# Side-chain swaps in a minibinder against a Nocardioides sigma factor

The target was a sigma-70 family RNA polymerase sigma factor from Nocardioides, or possibly one domain of it. The site was a largely helical surface, with a hydrophobic middle bordered by charged side chains and loops. All structures and binding effects described here were computed, and none was measured.

Target sequence: MARASAVDRVQEVYATSYRRLVGQLTGVTGDPVEAEDAVMEAFARAVNSSRSFLAADNPEAWLRTVAVNVTRTRWRRSRFFRDVSHRLVAQQSYADLPDDRIALLAALRQLPAAQREAIALHHLADLSVHEVADAVGAPVGTVKARLARGRTALAALLAEPDTATPTERSPR

Starting binder: VPDFDDENDATPEARRQRRIAFSQLLIDAKEEALERNPDLPPERREGYEKAIRNYEADIRRYRA

Modelled complex:
């Protein structure tokens, strides 16, 4: 079993990529604690499913894809748990961010999930459109449409002073 | 400004231009908020103006 080799490789990638992956996933989830949990789950899967991870030409991209999939699975299965956890954790997490970053994250949370994912991966994480398509499992044309709609919706939300501070929970 | 689907989308230059364009989108949105709301409390207005200055500094850094 290649678990010892995977542990060594995971430690190496953790040292170079963990903070970046968490930052990228925070844009995707809108919640830095959910992002950290998803990234940690991705690292755990790299140890336990080591053949795929060790074969990856780009281990950071492999981890990012897994982490995105984790957030999607948790969102679908635990919507109620996520809402409760987001309230407790988001207040704590927002205390660590600049005010303009908080407003951007709050606006991103108001976008449809697919548009939020595309914007966060492309504009915050610097992925090419093809890399975003791979990470979210969608055609390139679909990603381009999500980016166009997402940028328009994001600009409108940020142009209204009170939209970055929701008074009610937004439906998804 | 390069297209989303350009073969150069992953180059260092394309990444810089993408960051510049996104920072400019954020600036434009905040400038529109200030224009639409001339009666913002002074602290809120200063917060938007500070965010604009920070994004403008980011753009200068990306262009350097």
């Amino acid at each position: 079993m290649a678990r010892a080799s995977a542990v060594d490789r995971v430690q190496e990638v953790y040292a170079t990529s963990y903070r970046r992956l968490v930052g990228q996933l925070t844009g995707v989830t809108g919640d830095p604690v959910e992002a950290e949990d998803a990234v940690m789950e991705a690292f755990a899967r790299a140890v336990n499913s080591s053949r795929s991870f060790l074969a990856a030409d780009n281990p950071e991209a492999w981890l990012r894809t897994v982490a995105v999939n984790v957030t999607r699975t948790r969102w679908r299965r635990s919507r109620f748990f996520r809402d409760v956890s987001h309230r407790l954790v988001a207040q704590q997490s927002y205390a660590d961010l600049p005010d303009d970053r908080i407003a951007l994250l709050a606006a991103l949370r108001q976008l449809p999930a697919a548009q939020r994912e595309a914007i966060a991966l492309h504009h915050l994480a610097d992925l090419s459109v093809h890399e975003v398509a791979d990470a979210v499992g969608a055609p390139v044309g679909t990603v381009k449409a999500r980016l166009a709609r997402g940028r328009t919706a994001l600009a409108a939300l940020l142009a209204e002073p009170d939209t970055a501070t929701p008074t009610e929970r937004s439906p998804r | 400004v390069p297209d989303f689907d350009d073969e150069n989308d992953a180059t260092p230059e394309a990444r810089r231009q993408r960051r510049i364009a996104f920072s400019q989108l954020l600036i434009d949105a905040k400038e529109e908020a200030l224009e639409r709301n001339p009666d913002l409390p002074p602290e809120r207005r200063e917060g938007y103006e500070k965010a604009i200055r920070n994004y403008e500094a980011d753009i200068r850094r990306y262009r350097a």

The binder had 64 residues, so every residue numbered 99 or higher below belongs to the target. At the start, binder helix 1 ran from the target's His122 and Asp126, across Ile119, Leu124 and Leu154, to Leu158 and Ala159. Helix 2 reached Pro161 and Asp162. Each design was built from the best one so far, the incumbent, and compared with it.

## The His122 edge and the binder's periphery

The first design changed arginine 18 to leucine, for a predicted loss. From helix 1, Arg18 had rested against the target's His122 and His123 and hydrogen-bonded to the backbone of His122 and Asp126. Leucine's side chain cannot donate hydrogen bonds, which probably explains why the variant could not be placed reliably on the target.

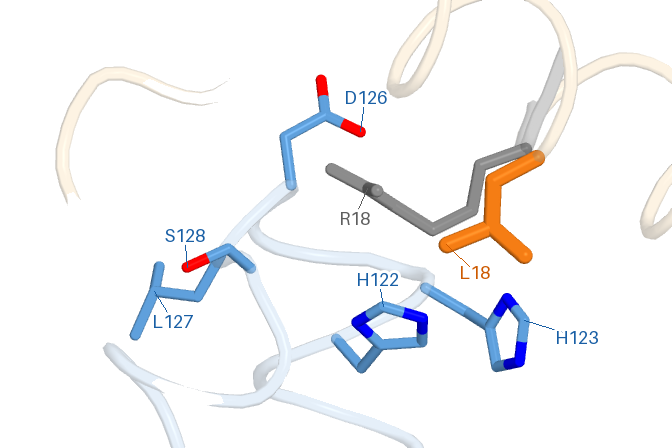
Arginine 18 to leucine, overlaid on the earlier pose near His122, His123 and Asp126, with the old side chain gray, the new one orange and target residues blue. Only one of the repeated predictions is pictured each time, with dashes for its possible hydrogen bonds; a bond that most other predictions lack is treated as absent in the text.

Glutamate 7 to aspartate, asparagine 8 to aspartate and glycine 47 to lysine together brought a large predicted gain. None of these positions touched the target steadily before or after, so contacts did not explain it. Lysine may have steadied helix 2, since it suits helices better than glycine, but no swap was tested alone. All three went into the new incumbent.

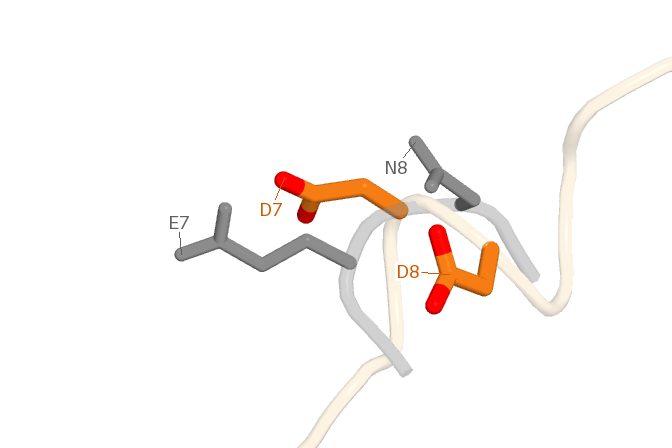
Glutamate 7 to aspartate and asparagine 8 to aspartate, with no target residue near enough to draw.

Pairing arginine 36 to glycine with asparagine 37 to arginine gave a large predicted loss. Arg36, at the end of helix 1, had only grazed the target's Ala159, while Asn37 in the following loop lay against Pro161. The variant had no dependable binding pose. Glycine may have loosened the helix end, or arginine may have fitted poorly beside the proline.

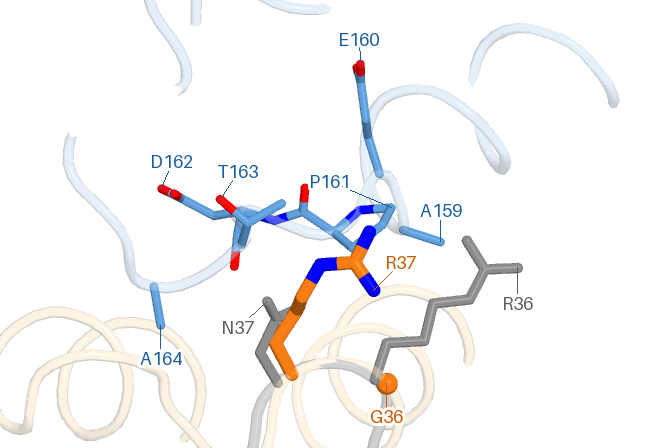
Arginine 36 to glycine and asparagine 37 to arginine, overlaid on the earlier pose near Ala159, Pro161 and Asp162.

## The hydrophobic middle and its flanks

The next design combined aspartate 9 to isoleucine, alanine 33 to valine and tyrosine 55 to leucine, and the predicted loss was large. Asp9, in the binder's opening loop, had touched Ser128 and hydrogen-bonded to the Val129 backbone. Ala33 had met Ala159, and Tyr55 had leaned on Asp100. With three separate patches altered and no reliable pose left, no single swap could be blamed.

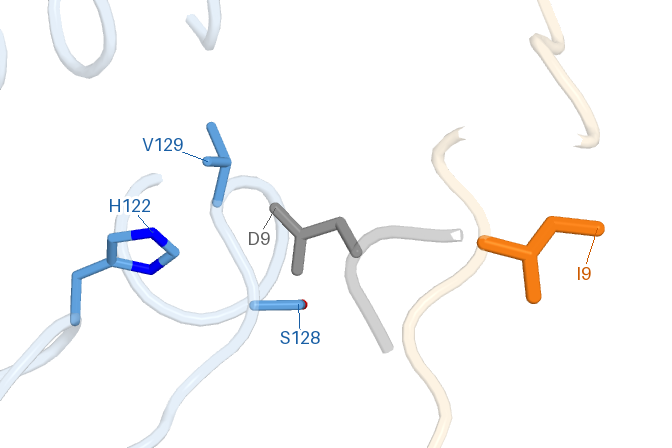
Aspartate 9 to isoleucine, overlaid on the earlier pose beside His122, Ser128 and Val129.

Phenylalanine 4 to valine, arginine 15 to aspartate and phenylalanine 22 to leucine also produced a large predicted loss, with no convincing placement. Phe4 had no steady contact in this incumbent, but Arg15 had touched Asp126 and formed a salt bridge with Glu131, so aspartate would have put a negative charge near two others. Phe22 had nestled against Ile119, His123 and Leu154, a space leucine might have underfilled. Either could have contributed.

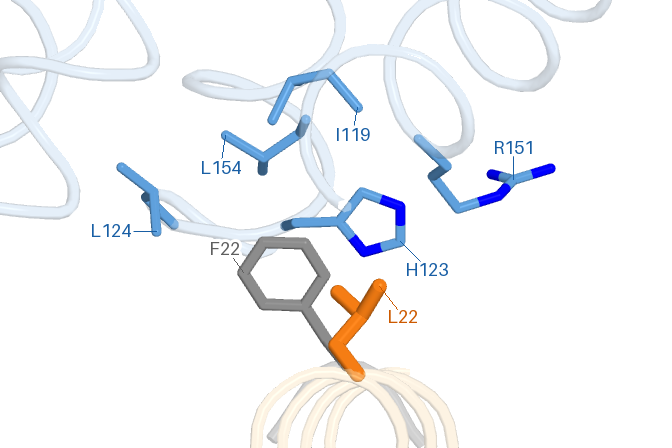
Phenylalanine 22 to leucine, overlaid on the earlier pose among Ile119, His123, Leu124 and Leu154.

Alanine 51 to phenylalanine, made alone in helix 2, yielded a predicted gain. Alanine had scarcely reached the target's Asp100, whereas the ring covered Asp100, Ala103 and Leu158, apparently filling unused space. The binder's Lys30 also picked up a hydrogen bond to the Leu158 backbone. This design became the incumbent.

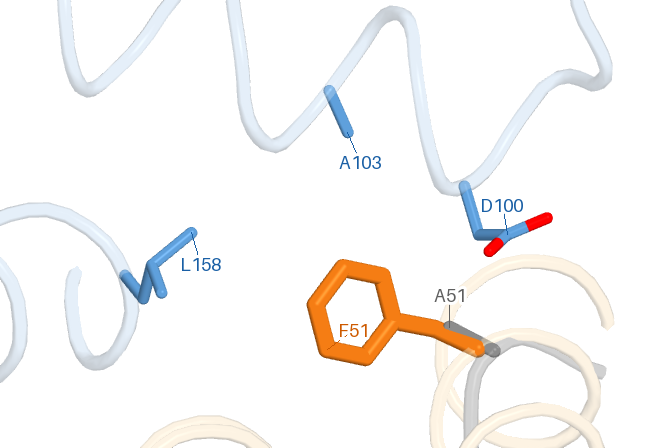
Alanine 51 to phenylalanine, shown with Asp100, Ala103 and Leu158.

With phenylalanine 22 to histidine and arginine 44 to serine came a large predicted loss, and the pose became uncertain. Arg44 in helix 2 had merely brushed Asp162 and Thr163, while Phe22 had sat against Ile119, His123 and Leu154. A smaller, polar ring in that mostly greasy patch was the likelier cause, though the pair was not separated.

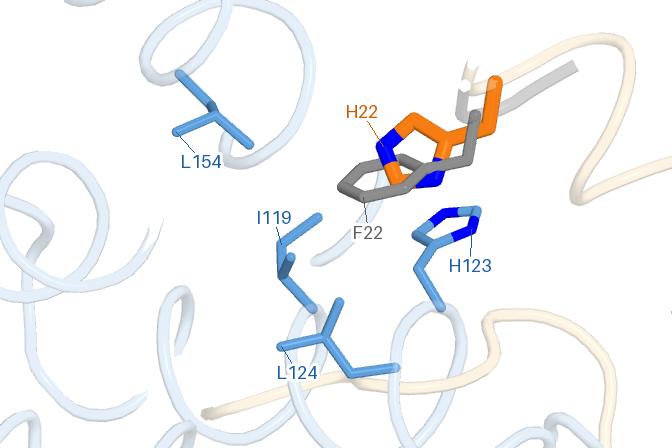
Phenylalanine 22 to histidine, overlaid on the earlier pose among Ile119, His123, Leu124 and Leu154.

## The two ends of helix 1

Phenylalanine 4 to aspartate plus arginine 19 to lysine left predicted binding essentially unchanged. In this incumbent Phe4 had lain against His123 and Arg151. Aspartate gave up those contacts, while the binder's Asp6 came to touch His130. Lys19 kept arginine's salt bridge to Asp126 and also packed against it, suggesting that either positive side chain could serve. The incumbent stayed.

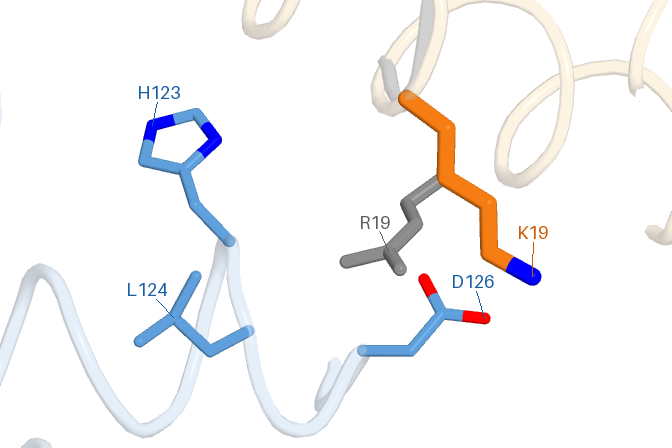
Arginine 19 to lysine, shown with His123, Leu124 and Asp126.

Arginine 19 to lysine, now with lysine 30 to leucine and alanine 33 to valine, gave a large predicted loss. Lys19 again paired with Asp126, and Val33 touched Ala159 just as alanine had. Leu30, however, lost the hydrogen bond to Leu158 and hardly reached that residue. Elsewhere, Arg18 lost its bond to the His122 backbone, and Phe51 traded Leu158 for Asp99. Since Lys19 had seemed tolerated, suspicion fell on positions 30 and 33.

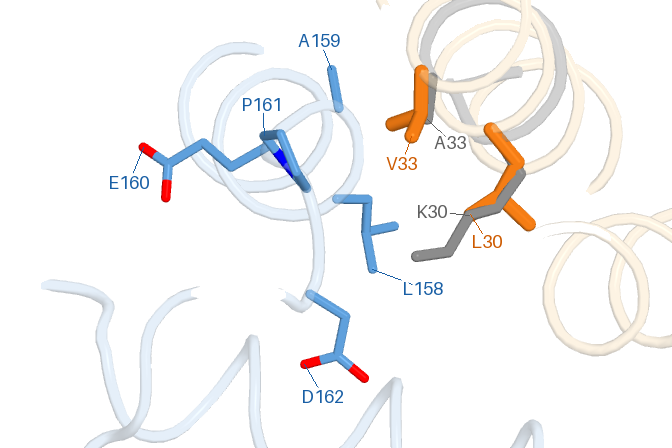
Lysine 30 to leucine and alanine 33 to valine, beside the target stretch from Leu158 to Asp162.

## The middle of helix 1

On its own, phenylalanine 22 to tryptophan caused a large predicted loss. The packing against Ile119, His123 and Leu154 gave way to a complex that could not be modelled with confidence. Tryptophan is aromatic too, so its larger double ring probably did not fit. Together with the leucine and histidine designs, this suggested a pocket closely matched to phenylalanine.

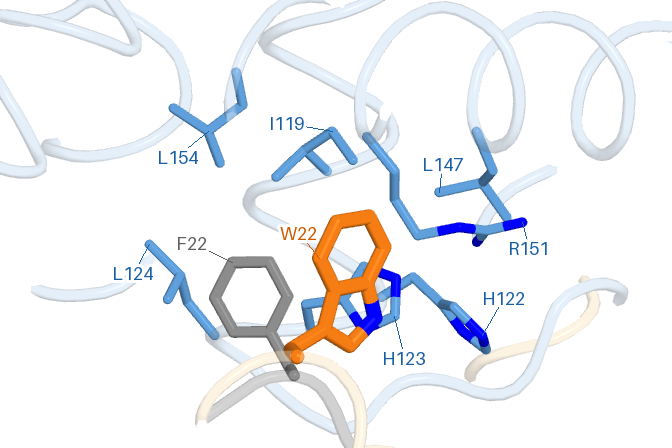
Phenylalanine 22 to tryptophan, overlaid on the earlier pose near Ile119, His123, Leu147 and Leu154.

A predicted loss followed from leucine 25 to phenylalanine. The ring touched Arg151 and Ala155, as leucine had, but Phe22 lost Ile119, and Asp9 let go of Ser128 and Val129. The extra bulk seemed to disturb the fit farther along the interface.

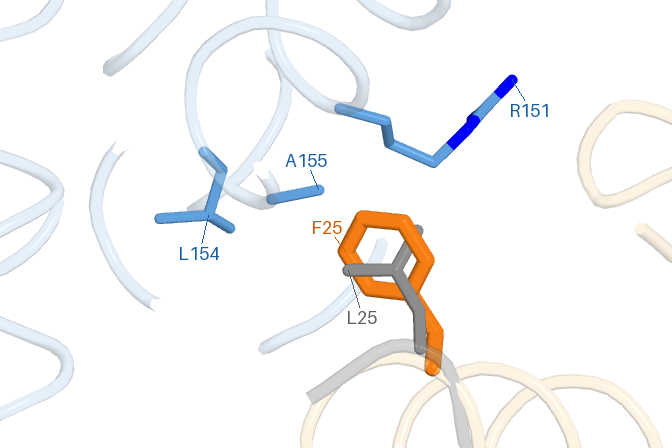
Leucine 25 to phenylalanine, shown with Arg151, Leu154 and Ala155.

For leucine 25 to alanine, the predicted loss was large. Alanine kept no steady contact where leucine had reached Arg151 and Ala155. Position 25 thus appeared to need a medium-sized hydrophobic side chain, and shrinking it cost more than enlarging it.

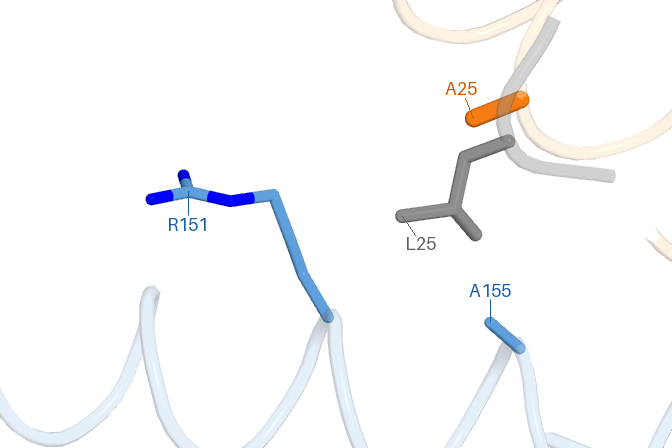
Leucine 25 to alanine, shown with Arg151 and Ala155.

## The rims around Asp126 and Leu158

Aspartate 9 to asparagine, together with arginine 19 to valine, led to a large predicted loss and no trustworthy pose. Valine could not replace the salt bridge to Asp126 that both arginine and lysine had made. Asparagine resembles aspartate in shape, but without the charge it may have held Ser128 and the Val129 backbone less well. The two effects could not be told apart.

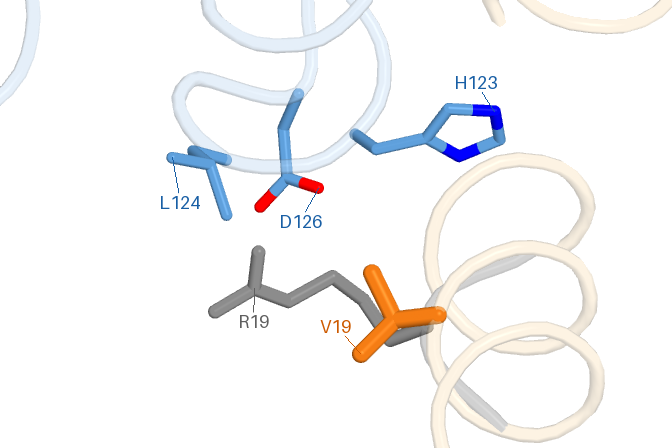
Arginine 19 to valine, overlaid on the earlier pose near His123, Leu124 and Asp126.

The single swap of lysine 30 to isoleucine carried a large predicted loss. Lysine had hydrogen-bonded to the Leu158 backbone, whereas isoleucine made no steady target contact. The binder shifted, and Phe51 also left Leu158. Like leucine before it, isoleucine was perhaps too short to engage the target from this part of helix 1.

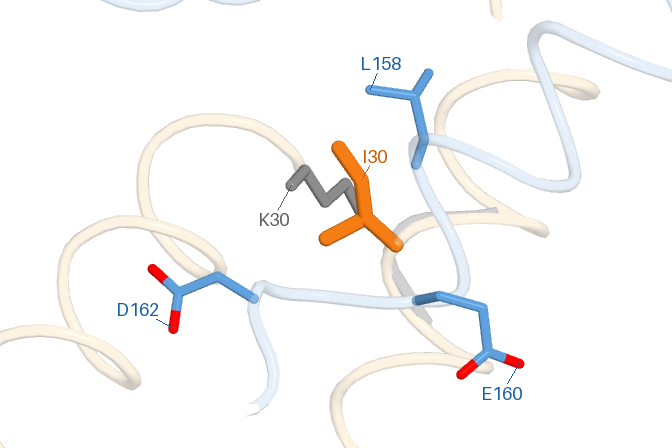
Lysine 30 to isoleucine, shown with Leu158, Glu160 and Asp162.

## The Asp100 patch and the neighbouring helix 1 contacts

Phenylalanine 51 to tryptophan made no real predicted difference. Tryptophan retained Asp100, Ala103 and Leu158 and added Leu104. This position evidently had room for a larger ring, unlike position 22, but the added contact brought no clear benefit and Phe51 was kept.

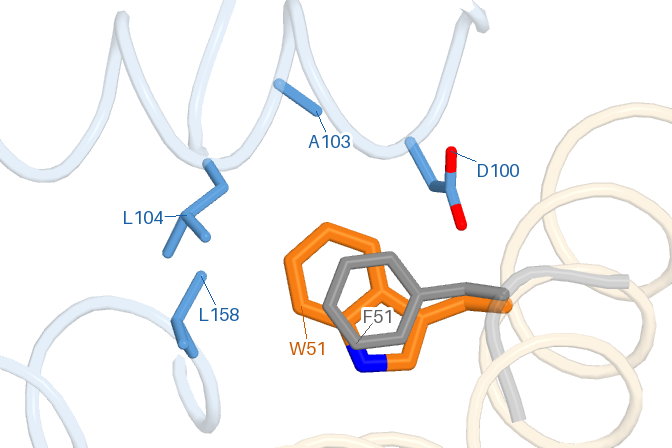
Phenylalanine 51 to tryptophan, shown with Asp100, Ala103, Leu104 and Leu158.

Changing phenylalanine 51 to aspartate resulted in a large predicted loss, leaving the binder without a well-defined position. The swap removed the ring that had covered Ala103 and Leu158 and put a negative charge beside Asp100. Lost packing and charge repulsion were both plausible causes.

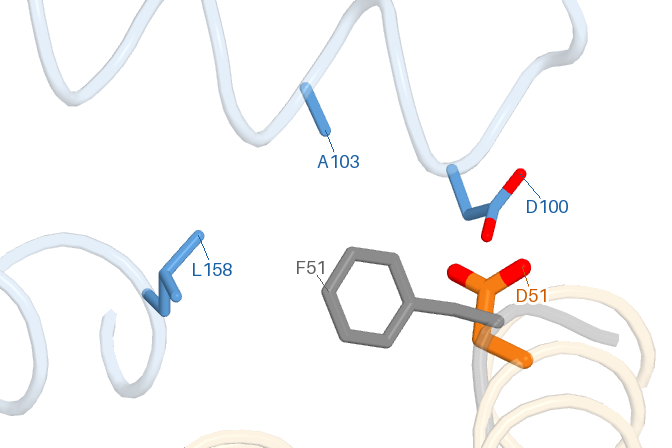
Phenylalanine 51 to aspartate, overlaid on the earlier pose near Asp100, Ala103 and Leu158.

Phenylalanine 22 to tryptophan, combined with arginine 44 to phenylalanine, gave a large predicted loss. Again there was no credible pose. Trp22 alone had already upset the packing at Ile119, His123 and Leu154, so little could be learned about replacing Arg44's glancing contact with Asp162 and Thr163.

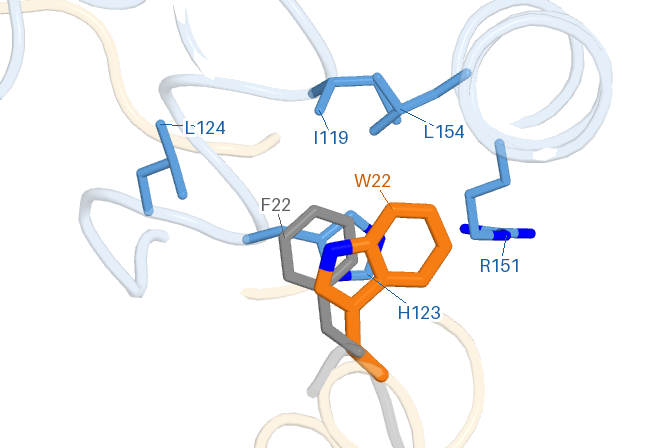
Phenylalanine 22 to tryptophan, overlaid on the earlier pose near Ile119, His123, Arg151 and Leu154.

Lysine 30 to tyrosine and alanine 33 to leucine together produced a predicted gain. Tyr30 replaced the backbone hydrogen bond with packing against Leu158, suggesting that reaching this residue mattered more than how it was held. Leu33 extended alanine's contact with Ala159 to Glu160 and Pro161. Meanwhile Phe51 moved from Leu158 to Asp99, and Tyr55 gained a hydrogen bond to the Asp100 backbone. Neither swap could take the credit alone, and both entered the incumbent.

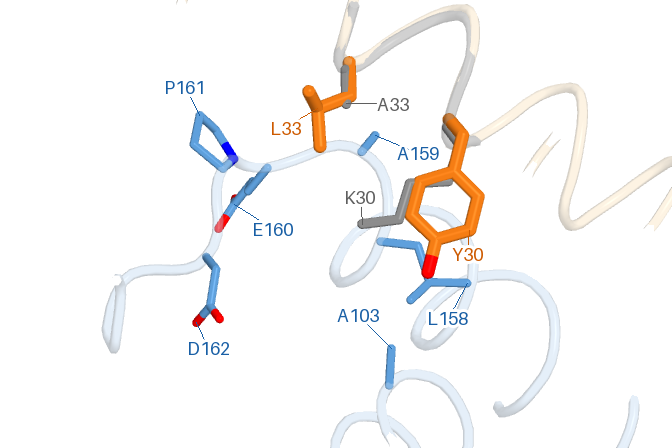
Lysine 30 to tyrosine and alanine 33 to leucine, shown with Ala103, Leu158, Ala159, Glu160 and Pro161.

## The complete interface

That design was the best overall, with a confidently modelled interface and a large predicted gain over the start. It carried the swaps to Asp7, Asp8, Tyr30, Leu33, Lys47 and Phe51.

Final binder: VPDFDDDDDATPEARRQRRIAFSQLLIDAYEELLERNPDLPPERREKYEKFIRNYEADIRRYRA

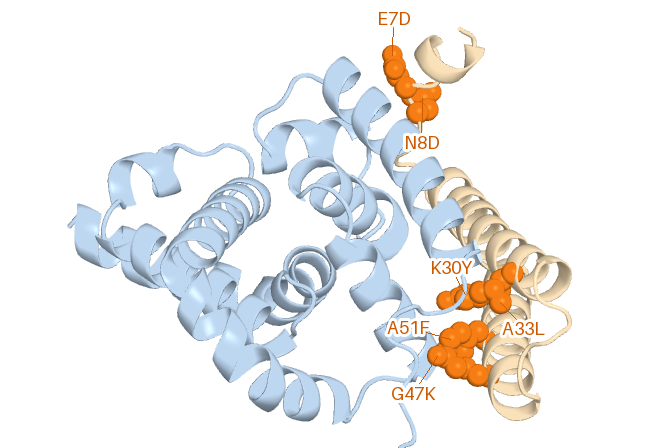
The whole final complex, with the target pale blue, the binder pale orange and side chains that differ from the start as orange spheres.

The predictions favored a closely fitted hydrophobic center on helix 1, with phenylalanine at binder position 22 against Ile119, His123, Leu124 and Leu154, and leucine at 25 against Arg151 and Ala155. At the polar edge they favored Arg18 for its backbone hydrogen bonds and a positive side chain at 19 for Asp126. Arg15 and Asp9 looked worth keeping too, although neither was changed alone.

On the opposite flank, they favored side chains that reached the target: tyrosine at 30 with leucine at 33 along Leu158 to Pro161, and phenylalanine or tryptophan at 51 over Asp100 and Ala103. They argued against tryptophan at 22, alanine or phenylalanine at 25, leucine at 18, isoleucine at 30 and aspartate at 51. Across this site, the modelled preference was for hydrophobic side chains sized to each space, with the polar anchors left intact.